The target was the DNA repair protein RecO from unclassified Anaerolineaceae.

Target sequence: MSRLEKQSNTETVVHYFELRLLDLLKFRPQLCECIDCGKQIIEEDQYFSPLVGGILCPKCGLARAEAWTVDKDVLRYFRHFQRSNWGRLENVVIPEEIEASLGELITRYLTYLLERKLNSPTFLREVRGKYGEKGSQS

Starting minibinder sequence: DMLRAFMKFQAFMRATGRYEKAYKSGKASPKEMIRLKKDLIRAYLSWKKAALKAFRKEKEREKAKEKGNGNN

Computed backbone of the complex, before any changes:
């Protein structure tokens, strides 16, 4: 509770917890390289695929019907929060609209995971890994 | 509102504990692990919504008090 009482932005605290939750659930998204082609993400709007849990370059993102456009500034702060410990988050200043957009993005991701048929367990959840389709989420 | 948010946080923490216990044990069935993940996500989202609503409402109350008799 004391962290919620600090002068830190309440939404920032929430974002910290939700990034920890993603790690706990093994849904830590790949935010640095396109998950499909492996190219390093550059300073432009990208796509995020909740199915594969990561960022896609514009070309690869257009090929995925489930992918969402992500503002380049939202993505930059998303990566920053993913890398930062809570001590650094106390010093982070983020525009209110970017923070709200980041929060909505993560809520959409978690909601997608909740509503999709998540993962068969262990190996069977990777049935597509054997055939190279649909089952490659992990 | 703050009390409601705190109760939902406790539920979220309990769901976290159940998930971690089952994960660490390695004995939970695939179906049980999926259910535990979904329970945890649901509890977190429920808490997140309540917490942000409570804090937004607190901010609105402070603004209304500062504004005085606007169109209230």
């Amino acid at each position: 509770m004391s962290r919620l009482e600090k002068q830190s932005n309440t939404e920032t605290v929430v974002h910290y917890f939700e990034l920890r939750l993603l790690d706990l659930l093994k849904f830590r998204p790949q935010l640095c390289e396109c998950i499909d082609c492996g190219k390093q993400i550059i300073e432009e709007d990208q796509y995020f695929s909740p199915l594969v849990g990561g960022i896609l370059c514009p070309k690869c993102g257009l090929a995925r019907a489930e992918a969402w456009t992500v503002d380049k500034d939202v993505l930059r702060y998303f990566r920053h929060f993913q890398r930062s410990n809570w001590g650094r988050l106390e010093n982070v200043v983020i525009p209110e609209e970017i923070e709200a957009s980041l929060g909505e993005l993560i809520t959409r991701y978690l909601t997608y995971l909740l509503e999709r048929k998540l993962n068969s367990p262990t190996f069977l959840r990777e049935v597509r890994g054997k055939y190279g389709e649909k089952g490659s989420q992990s | 509102d703050m009390l409601r948010a705190f109760m939902k946080f406790q539920a979220f923490m309990r769901a976290t504990g159940r998930y971690e216990k089952a994960y660490k044990s390695g004995k939970a069935s695939p179906k049980e692990m999926i259910r535990l993940k979904k329970d945890l996500i649901r509890a977190y989202l429920s808490w997140k919504k309540a917490a942000l609503k409570a804090f937004r409402k607190e901010k609105e109350r402070e603004k209304a008090k500062e504004k005085g008799n606007g169109n209230n």

All structures and binding effects described here were computed, and none was measured.

## Mutant 1: Leu40→Gly

Leu40, in the binder's second helix, rested against target Leu21 and Leu25. In simulations of the complex, the Leu40→Gly mutant was predicted to bind less favorably than the starting design, which remained the running best. The mutant could not be placed reliably on the target. Glycine probably gave up a useful hydrophobic contact, and it also tends to destabilize helices.

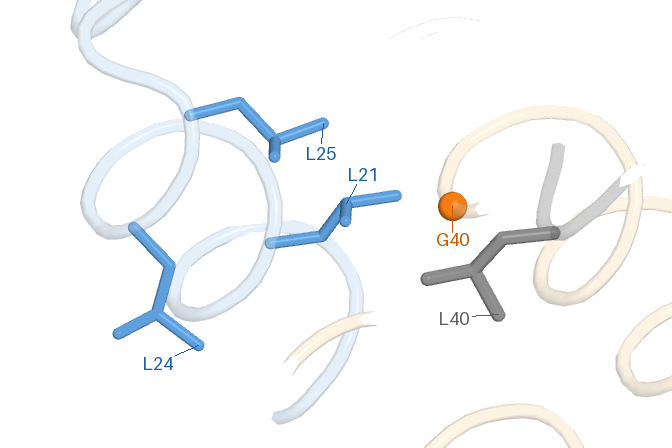
Leu40→Gly, with the old side chain in gray, the new residue in orange and target Leu21, Leu24 and Leu25 in blue. These views use one predicted model apiece and draw its polar contacts as dashes; the text follows the consensus of the predictions, so the two can differ.

## Mutant 2: Lys38→Leu and Ile41→Leu

Binder Lys38 lay against target Leu114 and Leu118 and hydrogen-bonded to the Leu114 backbone, while binder Ile41 touched target Leu25 and Leu110. With both changed to leucine, the predicted binding verdict was unfavorable. No dependable bound structure emerged. The loss of a hydrogen-bond donor or the altered branching at position 41 may have mattered, but the two effects could not be separated.

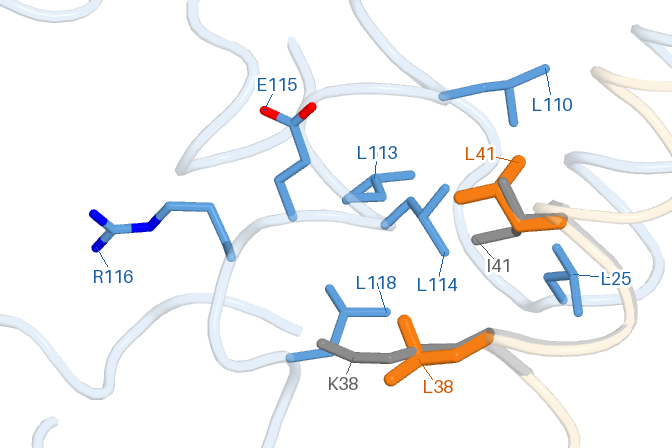
Lys38→Leu and Ile41→Leu, laid onto the earlier design's pose, near target Leu25, Leu110, Leu114 and Leu118.

## Mutant 3: Tyr44→Glu and Trp47→Leu

Binder Tyr44 touched target Glu18, Leu21 and Leu110, with hydrogen bonds to Glu18 and the Val14 backbone. Binder Trp47 covered target Val14 and Phe17. With Tyr44→Glu and Trp47→Leu, the modelled grip on the target loosened, and the binding geometry became uncertain. The new glutamate may have been repelled by target Glu18, or leucine may have been too small to stand in for tryptophan.

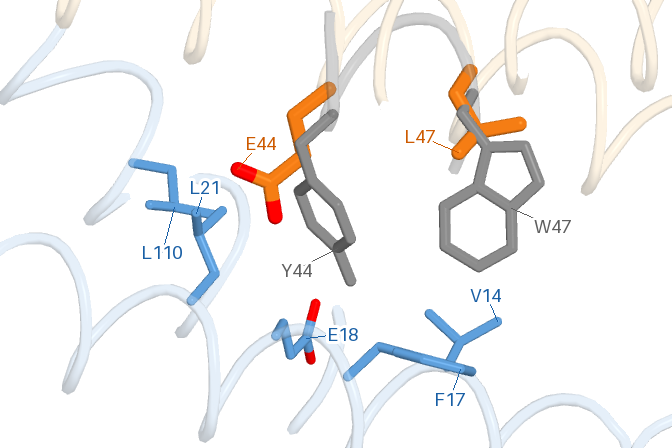
Tyr44→Glu and Trp47→Leu, laid onto the earlier design's pose, near target Val14, Phe17, Glu18 and Leu21.

## Mutant 4: Leu40→Phe

This mutation put an aromatic ring where binder Leu40 met target Leu21 and Leu25. Honestly, the Leu40→Phe mutant looked like a step backward in the predictions. Its contacts could not be assigned with confidence. Since both glycine and phenylalanine fell short, the site seemed to prefer a medium-sized aliphatic side chain.

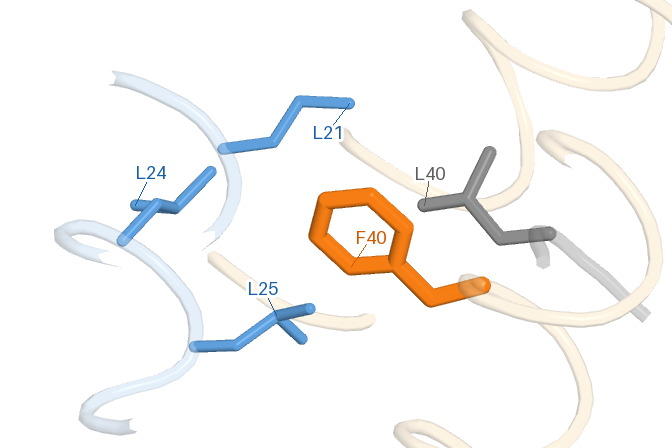
Leu40→Phe beside target Leu21, Leu24 and Leu25.

## Mutant 5: Arg42→Ile

Arg42, in the binder's second helix, leaned on target Leu114. The Arg42→Ile mutant was predicted to bind far more favorably than the running best and took its place.

Ile42 touched the same leucine. Elsewhere, binder Lys37 traded target Phe27 for Leu118, binder Lys38 gained a hydrogen bond to target Asn119, and binder Lys59 reached target Gln7. A nonpolar side chain suits a leucine neighbor, but the gain may have owed more to a resettling of the helix in this particular sequence.

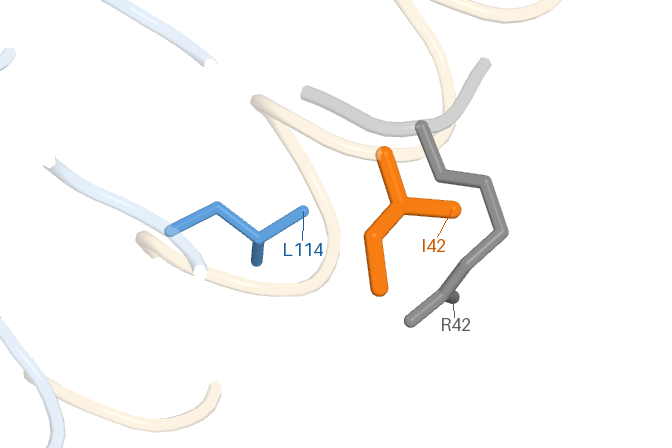
Arg42→Ile beside target Leu114.

## Mutant 6: Ile41→Gly

Binder Ile41 sat among target Leu25, Leu110 and Leu114. With Ile41→Gly, the predicted grip loosened sharply, and no trustworthy pose was found. Removing the side chain probably left a hole in this leucine cluster and made the binder helix more flexible.

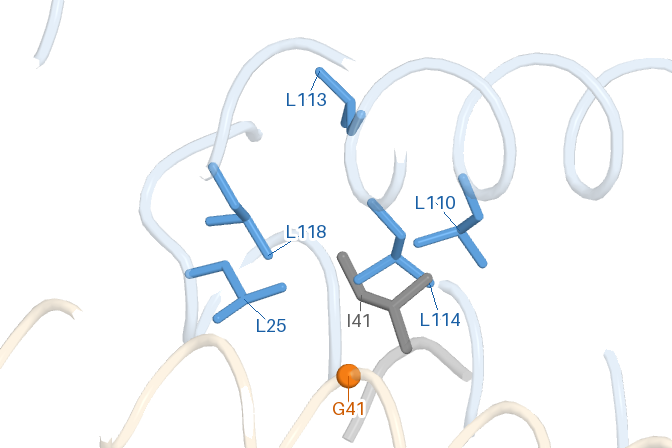
Ile41→Gly among target Leu25, Leu110, Leu113, Leu114 and Leu118.

## Mutant 7: Thr16→Trp

Thr16, in the binder's first helix, only grazed target Leu24. As modelled, the Thr16→Trp mutant looked like a step backward.

Trp16 reached target Arg20, Leu21 and Leu24, and binder Trp47 gained contact with target Phe17, while binder Lys59 lost target Gln7. These contacts did not readily explain the result: touching more of the target was no guarantee of better predicted binding.

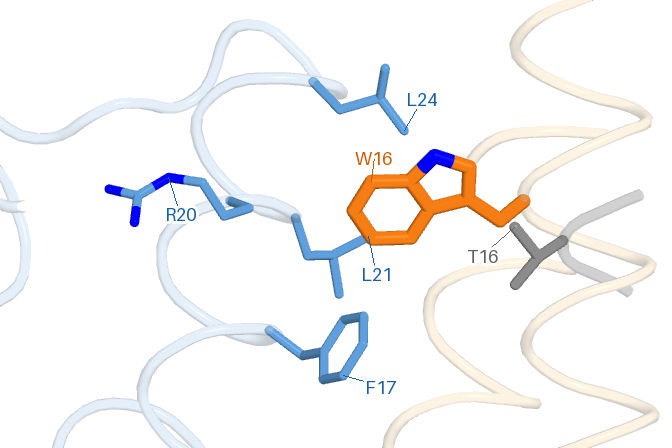
Thr16→Trp near target Phe17, Arg20, Leu21 and Leu24.

## Mutant 8: Lys37→Met

Binder Lys37 lay against target Leu25 and Leu118 and hydrogen-bonded to the Leu25 backbone. In simulations of the complex, the Lys37→Met mutant was predicted to bind more favorably, and it became the running best.

Met37 kept both leucine contacts and added target Phe123. Binder Phe9, Pro30 and Ile34 picked up target Phe17, Arg128 and Val127, respectively. Binder Tyr19 lost a hydrogen bond to the backbone of target Leu24, and binder Tyr23 eased away from target Lys26. Methionine, flexible like lysine but uncharged, probably suited these oily surroundings well enough to outweigh the lost hydrogen bonds.

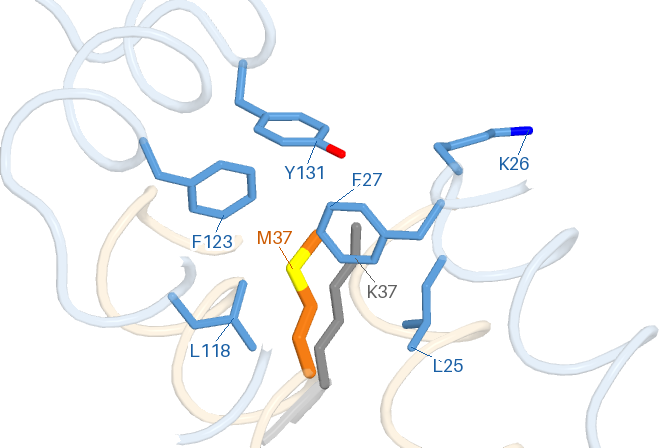
Lys37→Met near target Leu25, Phe27, Leu118 and Phe123.

## Mutant 9: Tyr44→Ala and Phe55→Glu

Binder Tyr44 touched target Phe17, Glu18, Leu21 and Leu110 and hydrogen-bonded to Val14 and Glu18. Farther along the helix, binder Phe55 rested on target Thr10 and Glu11. For Tyr44→Ala with Phe55→Glu, the computed verdict was favorable, and both mutations entered the running best.

Ala44 merely brushed target Leu21. Glu55 touched target Thr10 and hydrogen-bonded to its backbone, despite the nearby negative charge of Glu11. Binder Lys48 gained packing against target Glu18, perhaps because removing the tyrosine made room. Neither mutation was tested alone, so neither could take the credit.

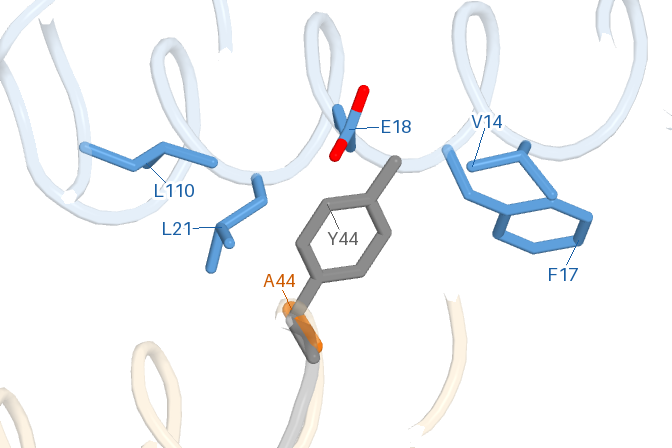
Tyr44→Ala near target Val14, Phe17, Glu18, Leu21 and Leu110.

## Mutant 10: Glu55→Leu

Binder Glu55 hydrogen-bonded to the backbone of target Thr10 and sat close to Glu11. With Glu55→Leu, the predicted grip neither tightened nor loosened, so glutamate stayed.

Leu55 touched target Gln7 and Thr10. Binder Met13 gained contact with target Phe17, and binder Lys31 no longer sat near the like-charged target Arg128. New packing and reduced repulsion may have offset the lost hydrogen bond, or that bond may have been worth little.

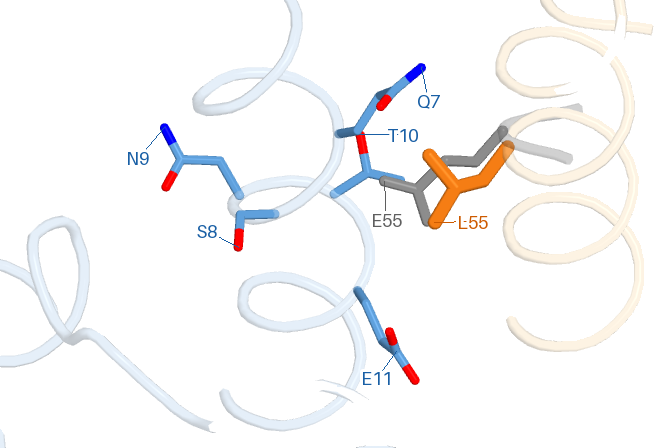
Glu55→Leu near target Gln7, Thr10 and Glu11.

## Mutant 11: Met13→Tyr

Met13, in the binder's first helix, made only glancing contact with target Phe17. Honestly, the modelled Met13→Tyr mutant looked like a wash, and it was not kept. Tyr13 found no consistent partner on the target, although binder Lys31 again moved clear of target Arg128. Position 13 was probably too peripheral for this exchange to matter.

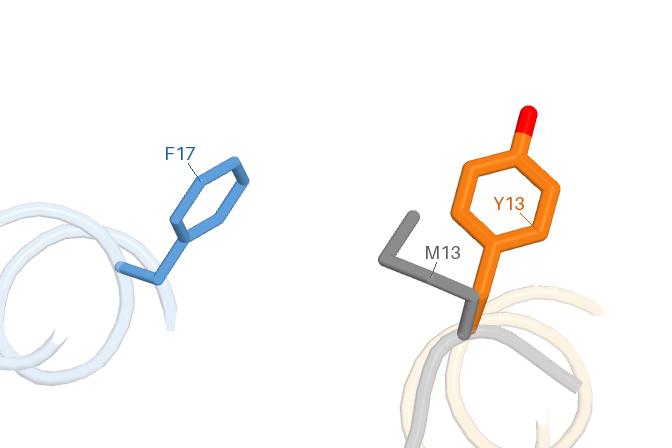
Met13→Tyr beside target Phe17.

## Mutant 12: Lys48→Tyr

Binder Lys48 lay along target Val14 and Glu18, forming a salt bridge with Glu18 and hydrogen bonds to target Thr107 and the Gly103 backbone. The Lys48→Tyr mutant was predicted to bind far less favorably than the running best. Its position on the target was unresolved. A rigid, neutral ring presumably could not replace a charged amino group that served several polar partners at once.

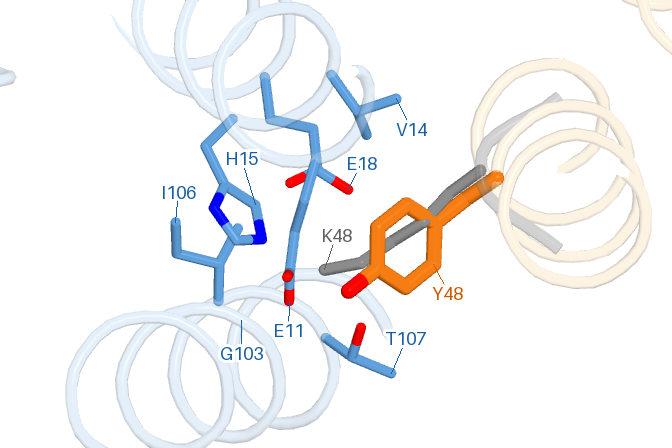
Lys48→Tyr, laid onto the earlier design's pose, near target Val14, Glu18, Gly103 and Thr107.

## Mutant 13: Ile42→Arg

Binder Ile42, which touched target Leu114, was returned to its starting identity. For Ile42→Arg, the predicted binding verdict was neutral, and isoleucine stayed.

Arg42 still met target Leu114, while binder Lys31 drew away from target Arg128. The contacts did not explain why an exchange that had mattered so much now made no clear difference. The mutations since adopted at positions 37, 44 and 55 may have made the interface less dependent on position 42.

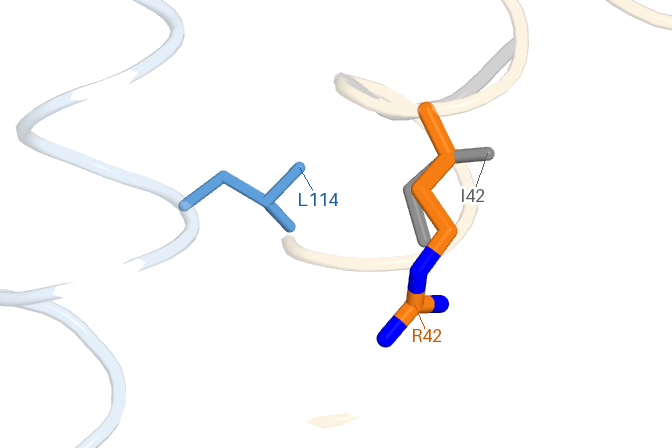
Ile42→Arg beside target Leu114.

## Mutant 14: Ile34→Glu and Lys38→Leu

Binder Ile34 nestled among target Leu118, Phe123, Leu124 and Val127. Binder Lys38 touched target Leu114 and Leu118 and hydrogen-bonded to Asn119. With Ile34→Glu and Lys38→Leu, the computed grip loosened greatly.

Glu34 only skimmed target Phe123, and Leu38 hardly reached target Leu114 and Leu118. Binder Pro30 and Lys31 moved off target Arg128, and binder Met37 lost target Phe123. A charge facing this hydrophobic patch plausibly pried the end of the helix away. However, Lys38→Leu had also appeared in mutant 2 and may have shared the blame.

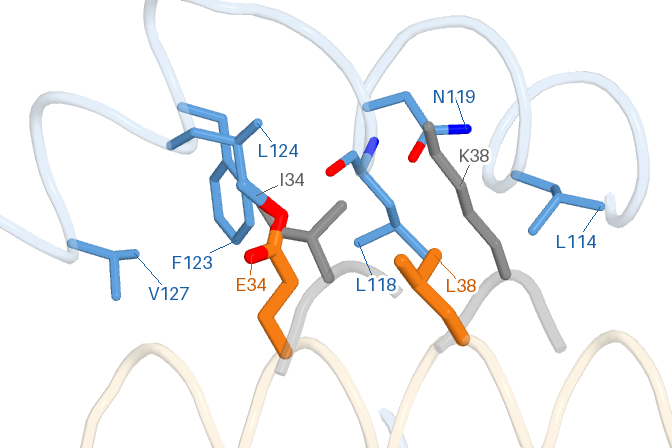
Ile34→Glu and Lys38→Leu near target Leu114, Leu118, Asn119, Phe123, Leu124 and Val127.

## Mutant 15: Glu55→Ser

A small polar residue replaced binder Glu55, the hydrogen-bond partner of target Thr10. In the predictions, the Glu55→Ser mutant looked like a wash, leaving the running best unchanged.

Ser55 touched target Thr10 without the hydrogen bond, and binder Met13 gained contact with target Phe17. Glutamate, leucine and serine all fared alike here, suggesting that the gain in mutant 9 had not required glutamate specifically.

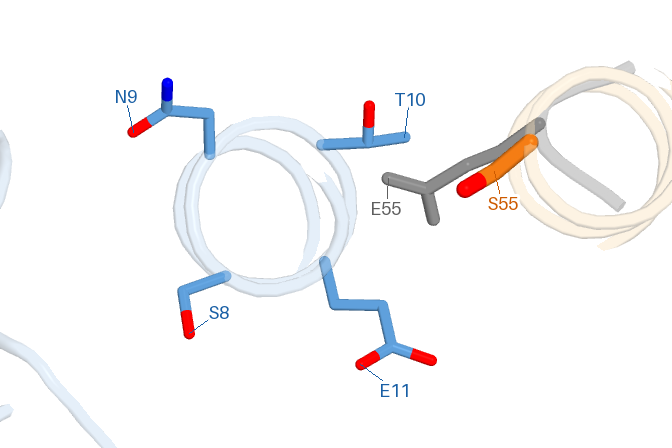
Glu55→Ser near target Ser8, Asn9, Thr10 and Glu11.

## Mutant 16: Tyr23→Glu

Tyr23, in the binder's first helix, lightly touched target Lys26 and Tyr131. From the simulations, the Tyr23→Glu mutant was expected to bind about as favorably as the running best, and it was not carried forward.

Glu23 formed a salt bridge with target Lys26, while binder Met37 lost contact with target Phe27. Salt bridges at the edge of an interface compete with water, so this one may have added little.

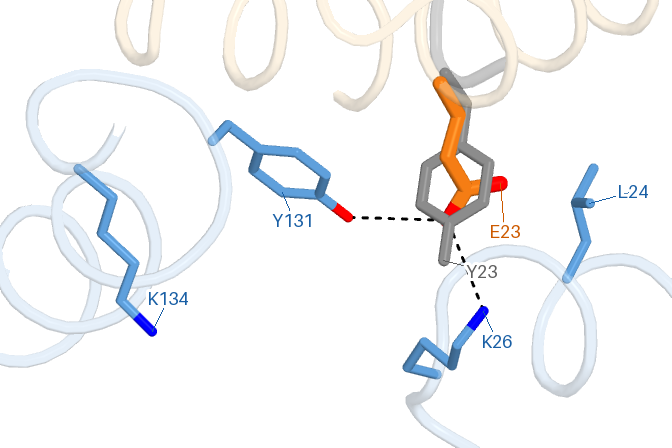
Tyr23→Glu near target Leu24, Lys26, Tyr131 and Lys134.

## Mutant 17: Tyr23→Trp and Lys48→Leu

Binder Tyr23 sat just within reach of target Lys26 and Tyr131, while binder Lys48 linked target Glu18, Gly103 and Thr107. For Tyr23→Trp with Lys48→Leu, the predicted verdict was strongly unfavorable.

Trp23 settled against target Tyr131. Leu48 kept contact with target Val14 but lost the salt bridge and hydrogen bonds. Binder Glu55 and Met37 also lost target Thr10 and Phe27, respectively, although binder Lys59 gained a salt bridge with target Glu96. Given mutant 12, losing the lysine was the likelier cause, but Trp23 was never tested alone.

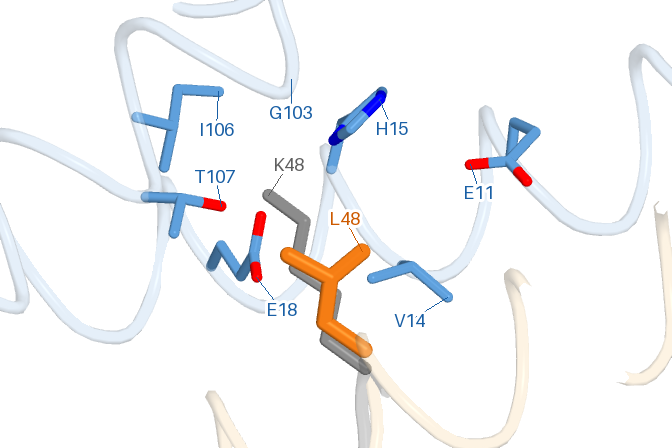
Lys48→Leu near target Val14, Glu18, Gly103 and Thr107.

## The overall best

The best design was mutant 9, which carried Lys37→Met, Arg42→Ile, Tyr44→Ala and Phe55→Glu. It was predicted to bind far better than the starting design, with a confidently modelled interface.

Final sequence: DMLRAFMKFQAFMRATGRYEKAYKSGKASPKEMIRLMKDLIIAALSWKKAALKAERKEKEREKAKEKGNGNN

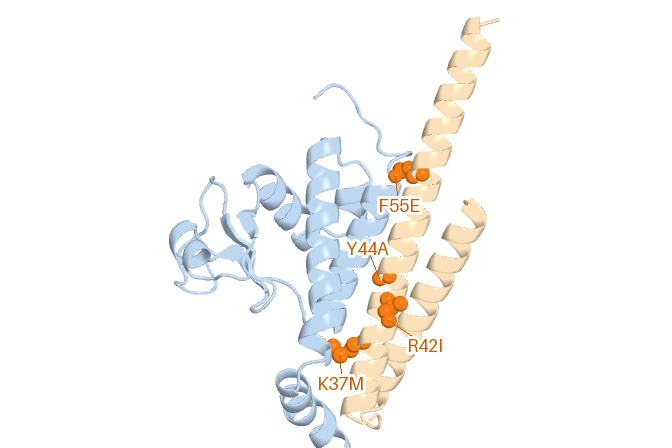
The whole final complex, with the target in pale blue, the binder in pale orange and the side chains that differ from the start as orange spheres.

## What the predictions favored

The predictions favored a binder whose second helix laid nonpolar side chains along RecO's leucine-rich surface. Binder Leu40 met target Leu21, and binder Ile41 sat among target Leu25, Leu110 and Leu114. Binder Met37 and Ile34 extended this strip to the patch around target Leu118 and Phe123.

The main polar anchor appeared to be binder Lys48, which joined target Glu18, Thr107 and the Gly103 backbone. Binder Lys38, bonded to target Asn119, and binder Trp47, over target Val13, Val14 and Phe17, also seemed worth keeping, although these two and Ile34 were changed only in double mutants.

Binder positions 13, 23 and 55 tolerated the single mutations tried. Isoleucine was the safer choice at 42, though arginine matched it in the final background, and alanine sufficed at 44 alongside Glu55.

The predictions argued against glycine at 40 or 41, phenylalanine at 40, tryptophan at 16 and the loss of Lys48. Less directly, they also disfavored a negative charge at 34, facing the target's hydrophobic patch, or at 44, beside target Glu18.